The starting design is a 65-residue minibinder against the SUKH-3 immunity protein of a toxin-antitoxin system.

Target sequence: MSRLAQHLARIDVLRVRAFPHQRTEEADVVSGPGYHLAELARSEGFWGDDGTARAGLGEEYEAECGALSTLLSARWGEPQLLGMGGALIRGTEGEEIPEPWRELSGTTPYVELWRAEERWIAVAVTQRGPELPLQLLAAVTVNDPP

Starting design: SRQRDIQATAGEFLNDIKRYLPGDKDLEEKMEKVANGKSTLIQLQDLALELKIKIQAYRAEKKKQ

Here is the predicted structure of the unmutated complex.
Amino acid sequence: MSRLAQHLARIDVLRVRAFPHQRTEEADVVSGPGYHLAELARSEGFWGDDGTARAGLGEEYEAECGALSTLLSARWGEPQLLGMGGALIRGTEGEEIPEPWRELSGTTPYVELWRAEERWIAVAVTQRGPELPLQLLAAVTVNDPP
Amino acid sequence: SRQRDIQATAGEFLNDIKRYLPGDKDLEEKMEKVANGKSTLIQLQDLALELKIKIQAYRAEKKKQ
Repeated sequence: MSRLAQHLARIDVLRVRAFPHQRTEEADVVSGPGYHLAELARSEGFWGDDGTARAGLGEEYEAECGALSTLLSARWGEPQLLGMGGALIRGTEGEEIPEPWRELSGTTPYVELWRAEERWIAVAVTQRGPELPLQLLAAVTVNDPP
Repeated sequence: SRQRDIQATAGEFLNDIKRYLPGDKDLEEKMEKVANGKSTLIQLQDLALELKIKIQAYRAEKKKQ
């Protein structure tokens, strides 16, 4: 099974999986009330990197995200662009930002967002800090974007 | 397109910088270049991480007052 087919299969599982009442972690998925947040891919970290490895892997992750986005769009139409600046700032002001949007707001500048029946699907290339791994994340949630 | 998304997101962040970090002309100038030019996702992400750190620092400083 191709890497993209595996990503789609993972998203399809999460589209029908019940949400737990409290935060749980299993393998590469963090779940909680109304959401699943899956790590579809993960790079090495970048300790001692002069920016070259990070830039190269960034292009690879961007391309993989774009390919996944094309497949999702074929099923659910053109995505919305959701900039994460608003949620980030509101969270620093003390507003409760629901998951998965709080996590995404701290790790990516924007997400691509689809409405798949009764759930939102979001994908993004994320990073918690410049020396930490890049991740390709997919969120499946009933929690509305903030 | 991906380039349009990067530019649009940078434009939104530029407005955030002007509103919440008005003394930070260096970050404002960097973000303006992304909003008006061609940049990679990693270049935008670097500035977004810098913005996150600076907003968190300003909030922490504001709490001390």

The binder rests its first and third helices on the target. Thr9 and Phe13 of helix 1 and Leu41 and Leu44 of helix 3 gather around the target's Pro109 and Tyr110, while helix 3 stretches from target Arg54 to Glu93. All structures and effects on binding described here are computed predictions, not laboratory measurements.

What happens with Tyr20Phe and Arg59Ser together?

The modelled interface is about as good as before, so neither edit is kept. In helix 1, Phe20 lies against target Ile89 just as tyrosine did. In helix 3, Ser59 gives up arginine's salt bridge to target Glu93 but hydrogen-bonds to the backbone of Thr92, which may compensate.

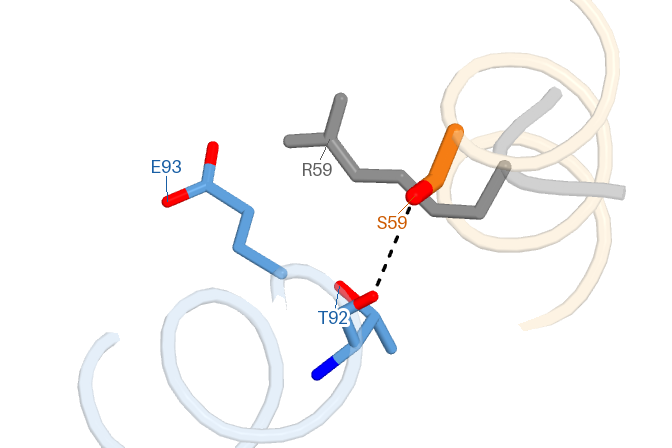
Arg59Ser beside target Thr92 and Glu93, with the old side chain gray, the new one orange and target residues blue. In every panel, a dashed line is a polar contact in that particular model; the text counts only contacts that most of the models share.

How does Leu41Val fare?

The modelled interface deteriorates sharply. Leu41, in helix 3, touches the target's Glu62, Tyr110 and Val125, and the shorter valine no longer reaches Val125. It probably leaves a partly hydrophobic pocket underfilled.

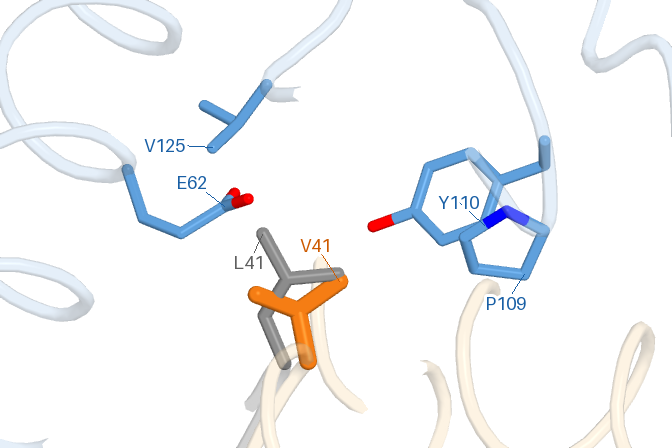
Leu41Val among target Glu62, Pro109, Tyr110 and Val125.

What does Asp46Glu do?

It causes a large deterioration in the modelled interface. This helix 3 residue keeps its salt bridge to target Arg54, but binder Asp5 loses target Tyr110 and binder Leu41 loses target Val125. The longer side chain may preserve the charge pair only by nudging the binder out of place.

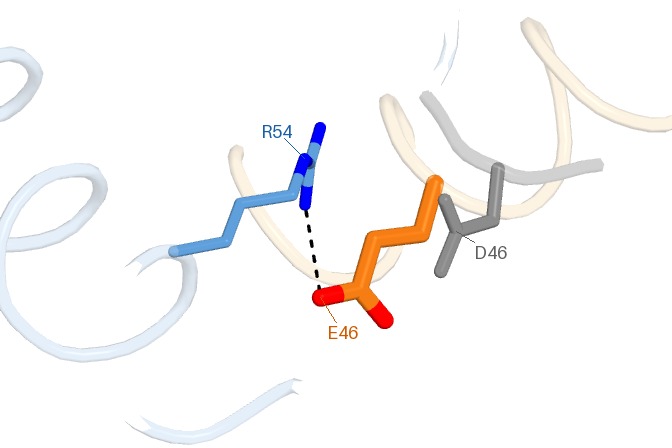
Asp46Glu next to target Arg54.

What comes of pairing Tyr20Phe with Gln56Phe?

The modelled interface holds steady, and the starting design stays. Phe20 again meets target Ile89, suggesting that the tyrosine hydroxyl matters little. Phe56, in helix 3, settles against target Thr92, which glutamine only grazed, but the added contact brings no evident benefit.

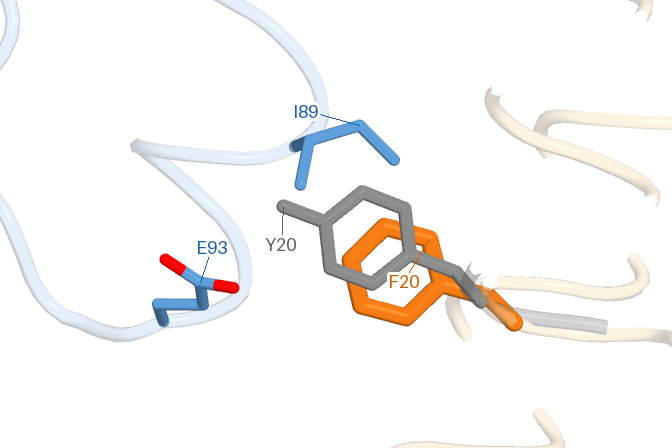
Tyr20Phe with target Ile89 and Glu93.

And Phe13Trp with Gln45Ala?

Here the modelled interface deteriorates. Trp13 adds target Leu88 to its contacts with Gly85 and Pro109, but Ala45 cannot make glutamine's hydrogen bond to the backbone of target Thr107. Binder Lys52 also loses its hold on target Gly106. The lost hydrogen bonds may outweigh the extra packing, though the trial does not separate the edits.

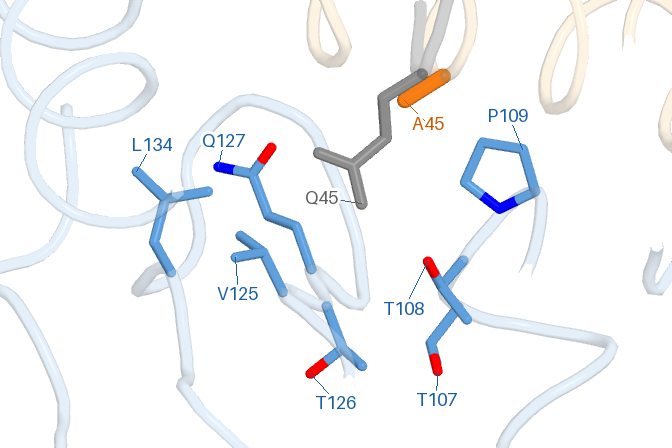
Gln45Ala near target Thr107, Pro109, Val125 and Gln127.

What is the effect of Asp46Pro?

The modelled interface deteriorates severely, and the binder can no longer be placed reliably. Proline has no charge to pair with target Arg54 and lacks the backbone hydrogen that a helix relies on, so it may also distort helix 3.

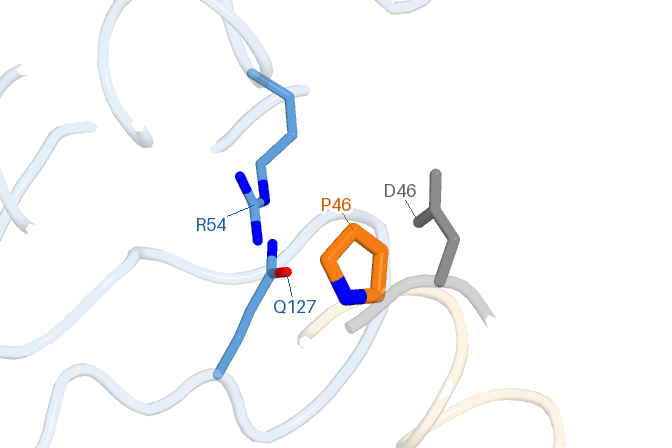
Asp46Pro with target Arg54 and Gln127.

How about Ile42Pro?

This also brings a steep deterioration, with no dependable pose in the model. Ile42 lay against the target's Arg54 and Gly58. Proline plausibly sacrifices that packing and disturbs the helix beside binder Leu41.

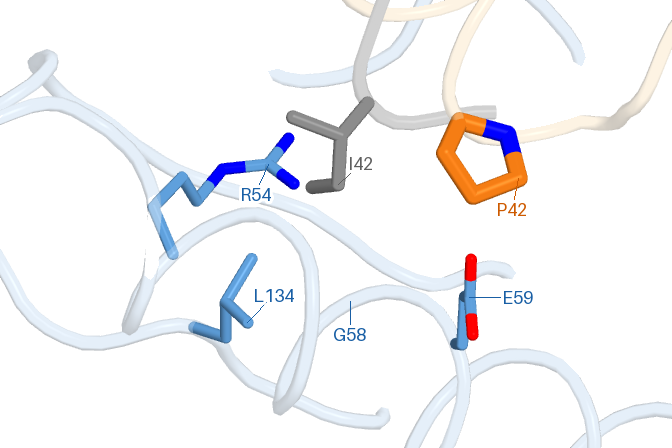
Ile42Pro near target Arg54, Gly58, Glu59 and Leu134.

Where does Asp16Met lead?

The modelled interface is essentially unchanged, and the edit is dropped. This helix 1 residue trades contact with target Ile89 for Gly85, while the backbone of binder Leu41 gains a hydrogen bond to target Glu62. The acidic group at position 16 seems dispensable.

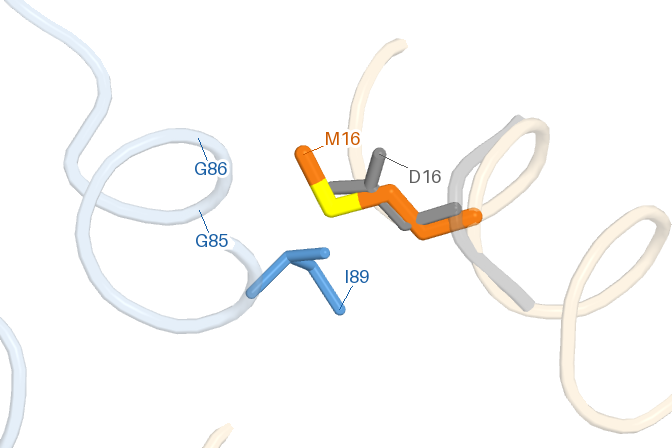
Asp16Met beside target Gly85, Gly86 and Ile89.

What follows from Arg59Ile?

The modelled interface improves, making this the best design so far. Ile59 stays against target Thr92 and Glu93 without the salt bridge, and binder Gln56 takes over from Ile55 in touching Thr92. A compact hydrophobic side chain may suit this spot better than a flexible arginine, since exposed salt bridges often contribute little.

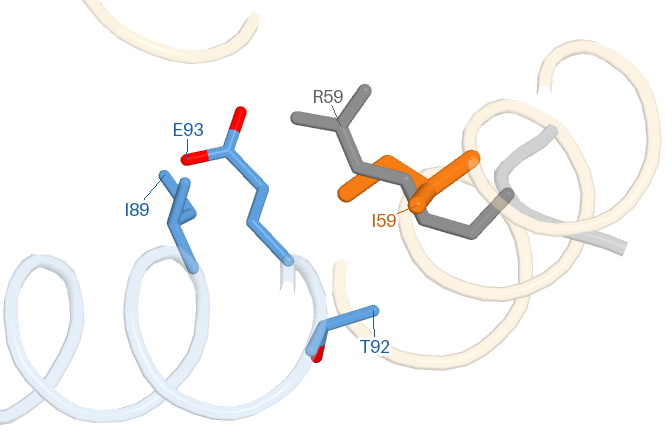
Arg59Ile with target Ile89, Thr92 and Glu93.

With Ile59 carried forward, what do Glu12Met and Ile42Leu do?

They leave the modelled interface much as it was, and neither is kept. Met12, in helix 1, only brushes target Leu81 and Gly83, remaining peripheral like the glutamate. Leu42 retains target Arg54 and Gly58 but loses Leu134, which Ile42 reaches in the best design so far, apparently at little cost.

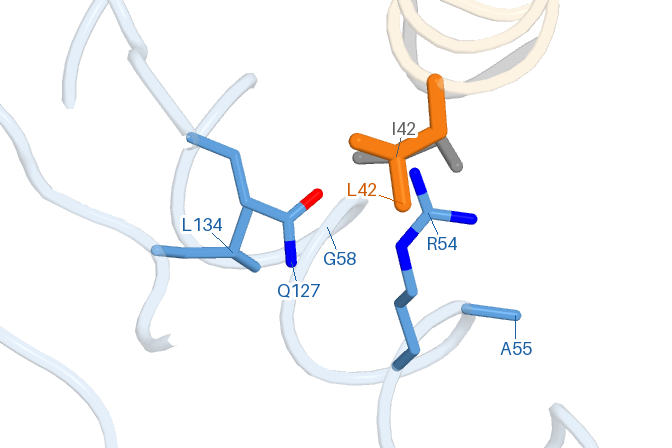
Ile42Leu among target Arg54, Gly58 and Leu134.

What if Leu44Lys and Gln45Arg are made together?

The modelled interface deteriorates greatly, leaving no trustworthy pose. In the best design so far, Leu44 covers target Pro109 and Tyr110, and Gln45 touches Pro109 and hydrogen-bonds to the backbone of target Val125. Long, positively charged side chains are probably hard to bury here, although either edit could be responsible.

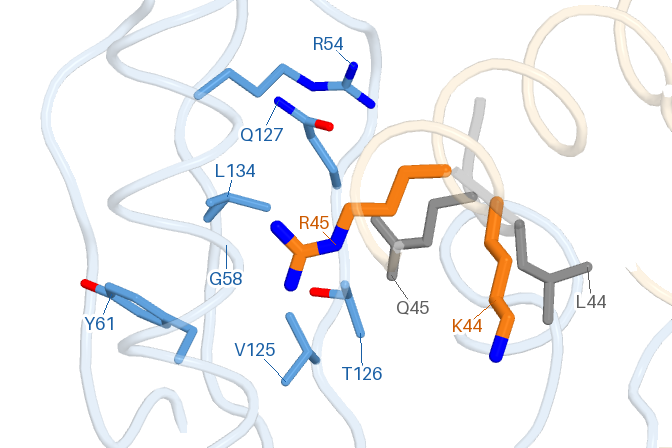
Gln45Arg and Leu44Lys laid onto the earlier design's pose, near target Arg54, Tyr61, Val125 and Gln127.

How does Ile55Leu turn out?

The modelled interface deteriorates. Both side chains rest on target Ile89 from helix 3, while farther away binder Ile42 loses target Leu134. That contact also vanished in the Ile42Leu trial without evident harm, so the contacts do not readily explain this result.

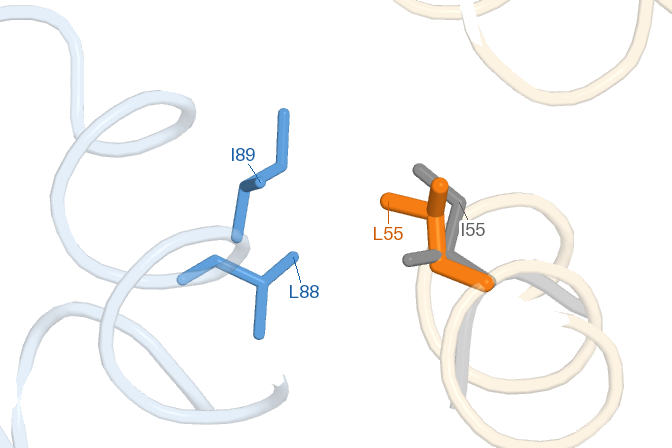
Ile55Leu beside target Leu88 and Ile89.

What happens when Asp5Glu accompanies Ile59Arg?

A large deterioration of the modelled interface follows. Glu5, in helix 1, keeps target Leu81 and Tyr110 and no longer sits near the like charge of Glu112. However, binder Arg2, Thr9 and Leu41 lose their packing on target Glu62, Tyr110 and Val125, respectively. Arg59 hydrogen-bonds to the backbone of target Thr92 but reverses a favorable edit, so both changes may contribute.

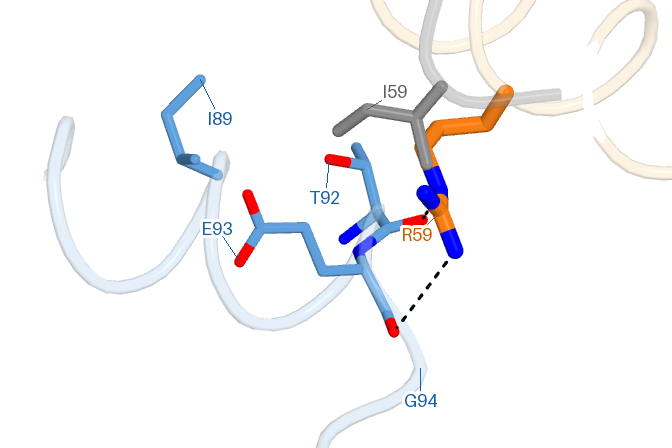
Ile59Arg with target Ile89, Thr92, Glu93 and Gly94.

How do Ala8Ile and Leu41Trp fare together?

The modelled interface improves, and both edits join Ile59 in the best design so far. Ile8, in helix 1, leans on target Leu81, which alanine scarcely reached. Trp41 keeps leucine's contacts and extends to target Pro109, Thr126, Gln127 and Leu134, while binder Gln45 regains its hydrogen bond to target Thr107. Better filling of the pocket would fit the poor showing of valine at position 41, but neither edit is tested alone.

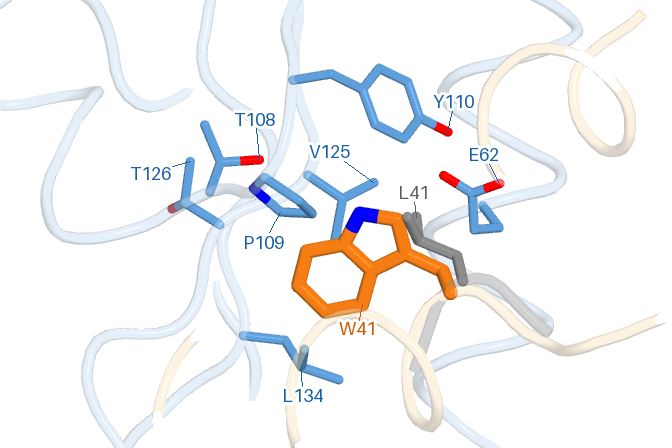
Leu41Trp among target Glu62, Pro109, Tyr110, Val125, Thr126 and Leu134.

What does Leu49Ile do?

It makes no appreciable difference to the modelled interface and is not kept. Leu49, in helix 3, lies on Gly129 in a target loop, whereas isoleucine only skims the neighboring Pro130. Binder Lys52 also loses its packing on target Gly106. These contacts seem to count for little.

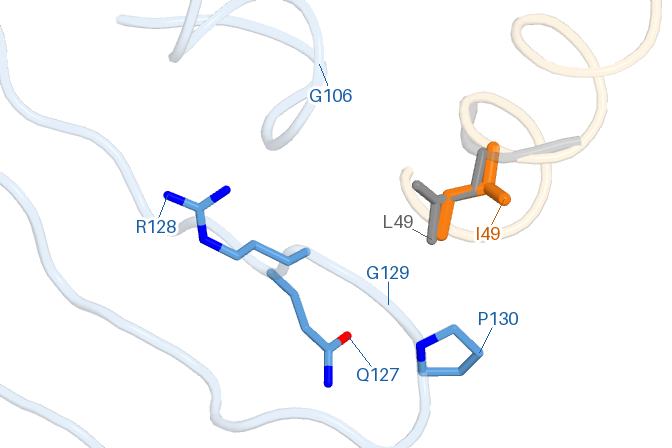
Leu49Ile near target Gly106, Gly129 and Pro130.

And what of Asp5Lys?

The modelled interface stays about level, so Asp5 remains. Lysine keeps target Leu81 and Tyr110 and turns the like-charge pairing with Glu112 into a salt bridge. Binder Arg2, however, loses its own bridge to Glu112, so one charge pair may simply replace another.

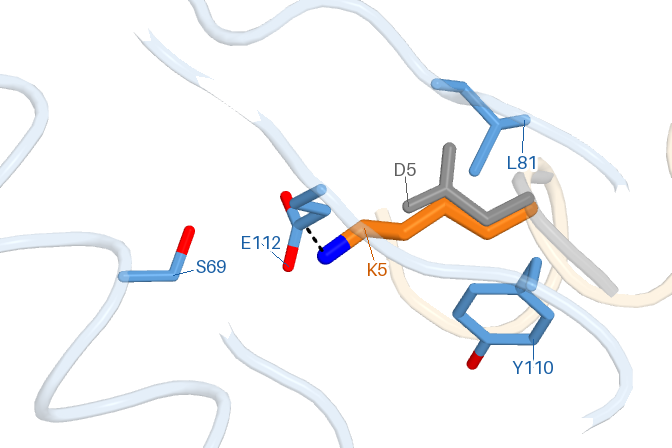
Asp5Lys with target Ser69, Leu81, Tyr110 and Glu112.

Which design ranks highest overall?

It is the one carrying Ala8Ile, Leu41Trp and Arg59Ile, whose interface is confidently predicted and greatly improved over the start.

Its sequence: SRQRDIQITAGEFLNDIKRYLPGDKDLEEKMEKVANGKSTWIQLQDLALELKIKIQAYIAEKKKQ

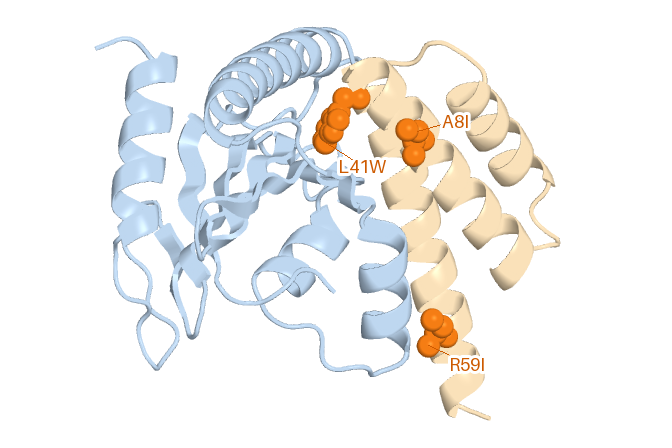
The whole final complex, with the target pale blue, the binder pale orange and side chains that differ from the start as orange spheres.

What does this target want from a binder?

The predictions favor a hydrophobic center over target Pro109, Tyr110 and Val125, with a large side chain at binder position 41, leucine at 44, and Thr9 and Phe13 alongside. The best version combines Trp41 with Ile8, which covers target Leu81.

Along helix 3, they favor isoleucine or leucine at 42, glutamine at 45 to hydrogen-bond with the target backbone, and the short aspartate at 46 to pair with target Arg54. Isoleucines at 55 and 59 suit the target helix bearing Ile89, Thr92 and Glu93. Binder positions 12, 16, 20, 49 and 56 appear tolerant of the edits tried.

The predictions disfavor shrinking residue 41, lengthening Asp46, placing proline at 42 or 46, and using leucine at 55. They also count against positive charges at 44 and 45 together, Phe13Trp with Gln45Ala, and Asp5Glu with Ile59Arg. Overall, close fit from intact helices appears to matter more than additional salt bridges.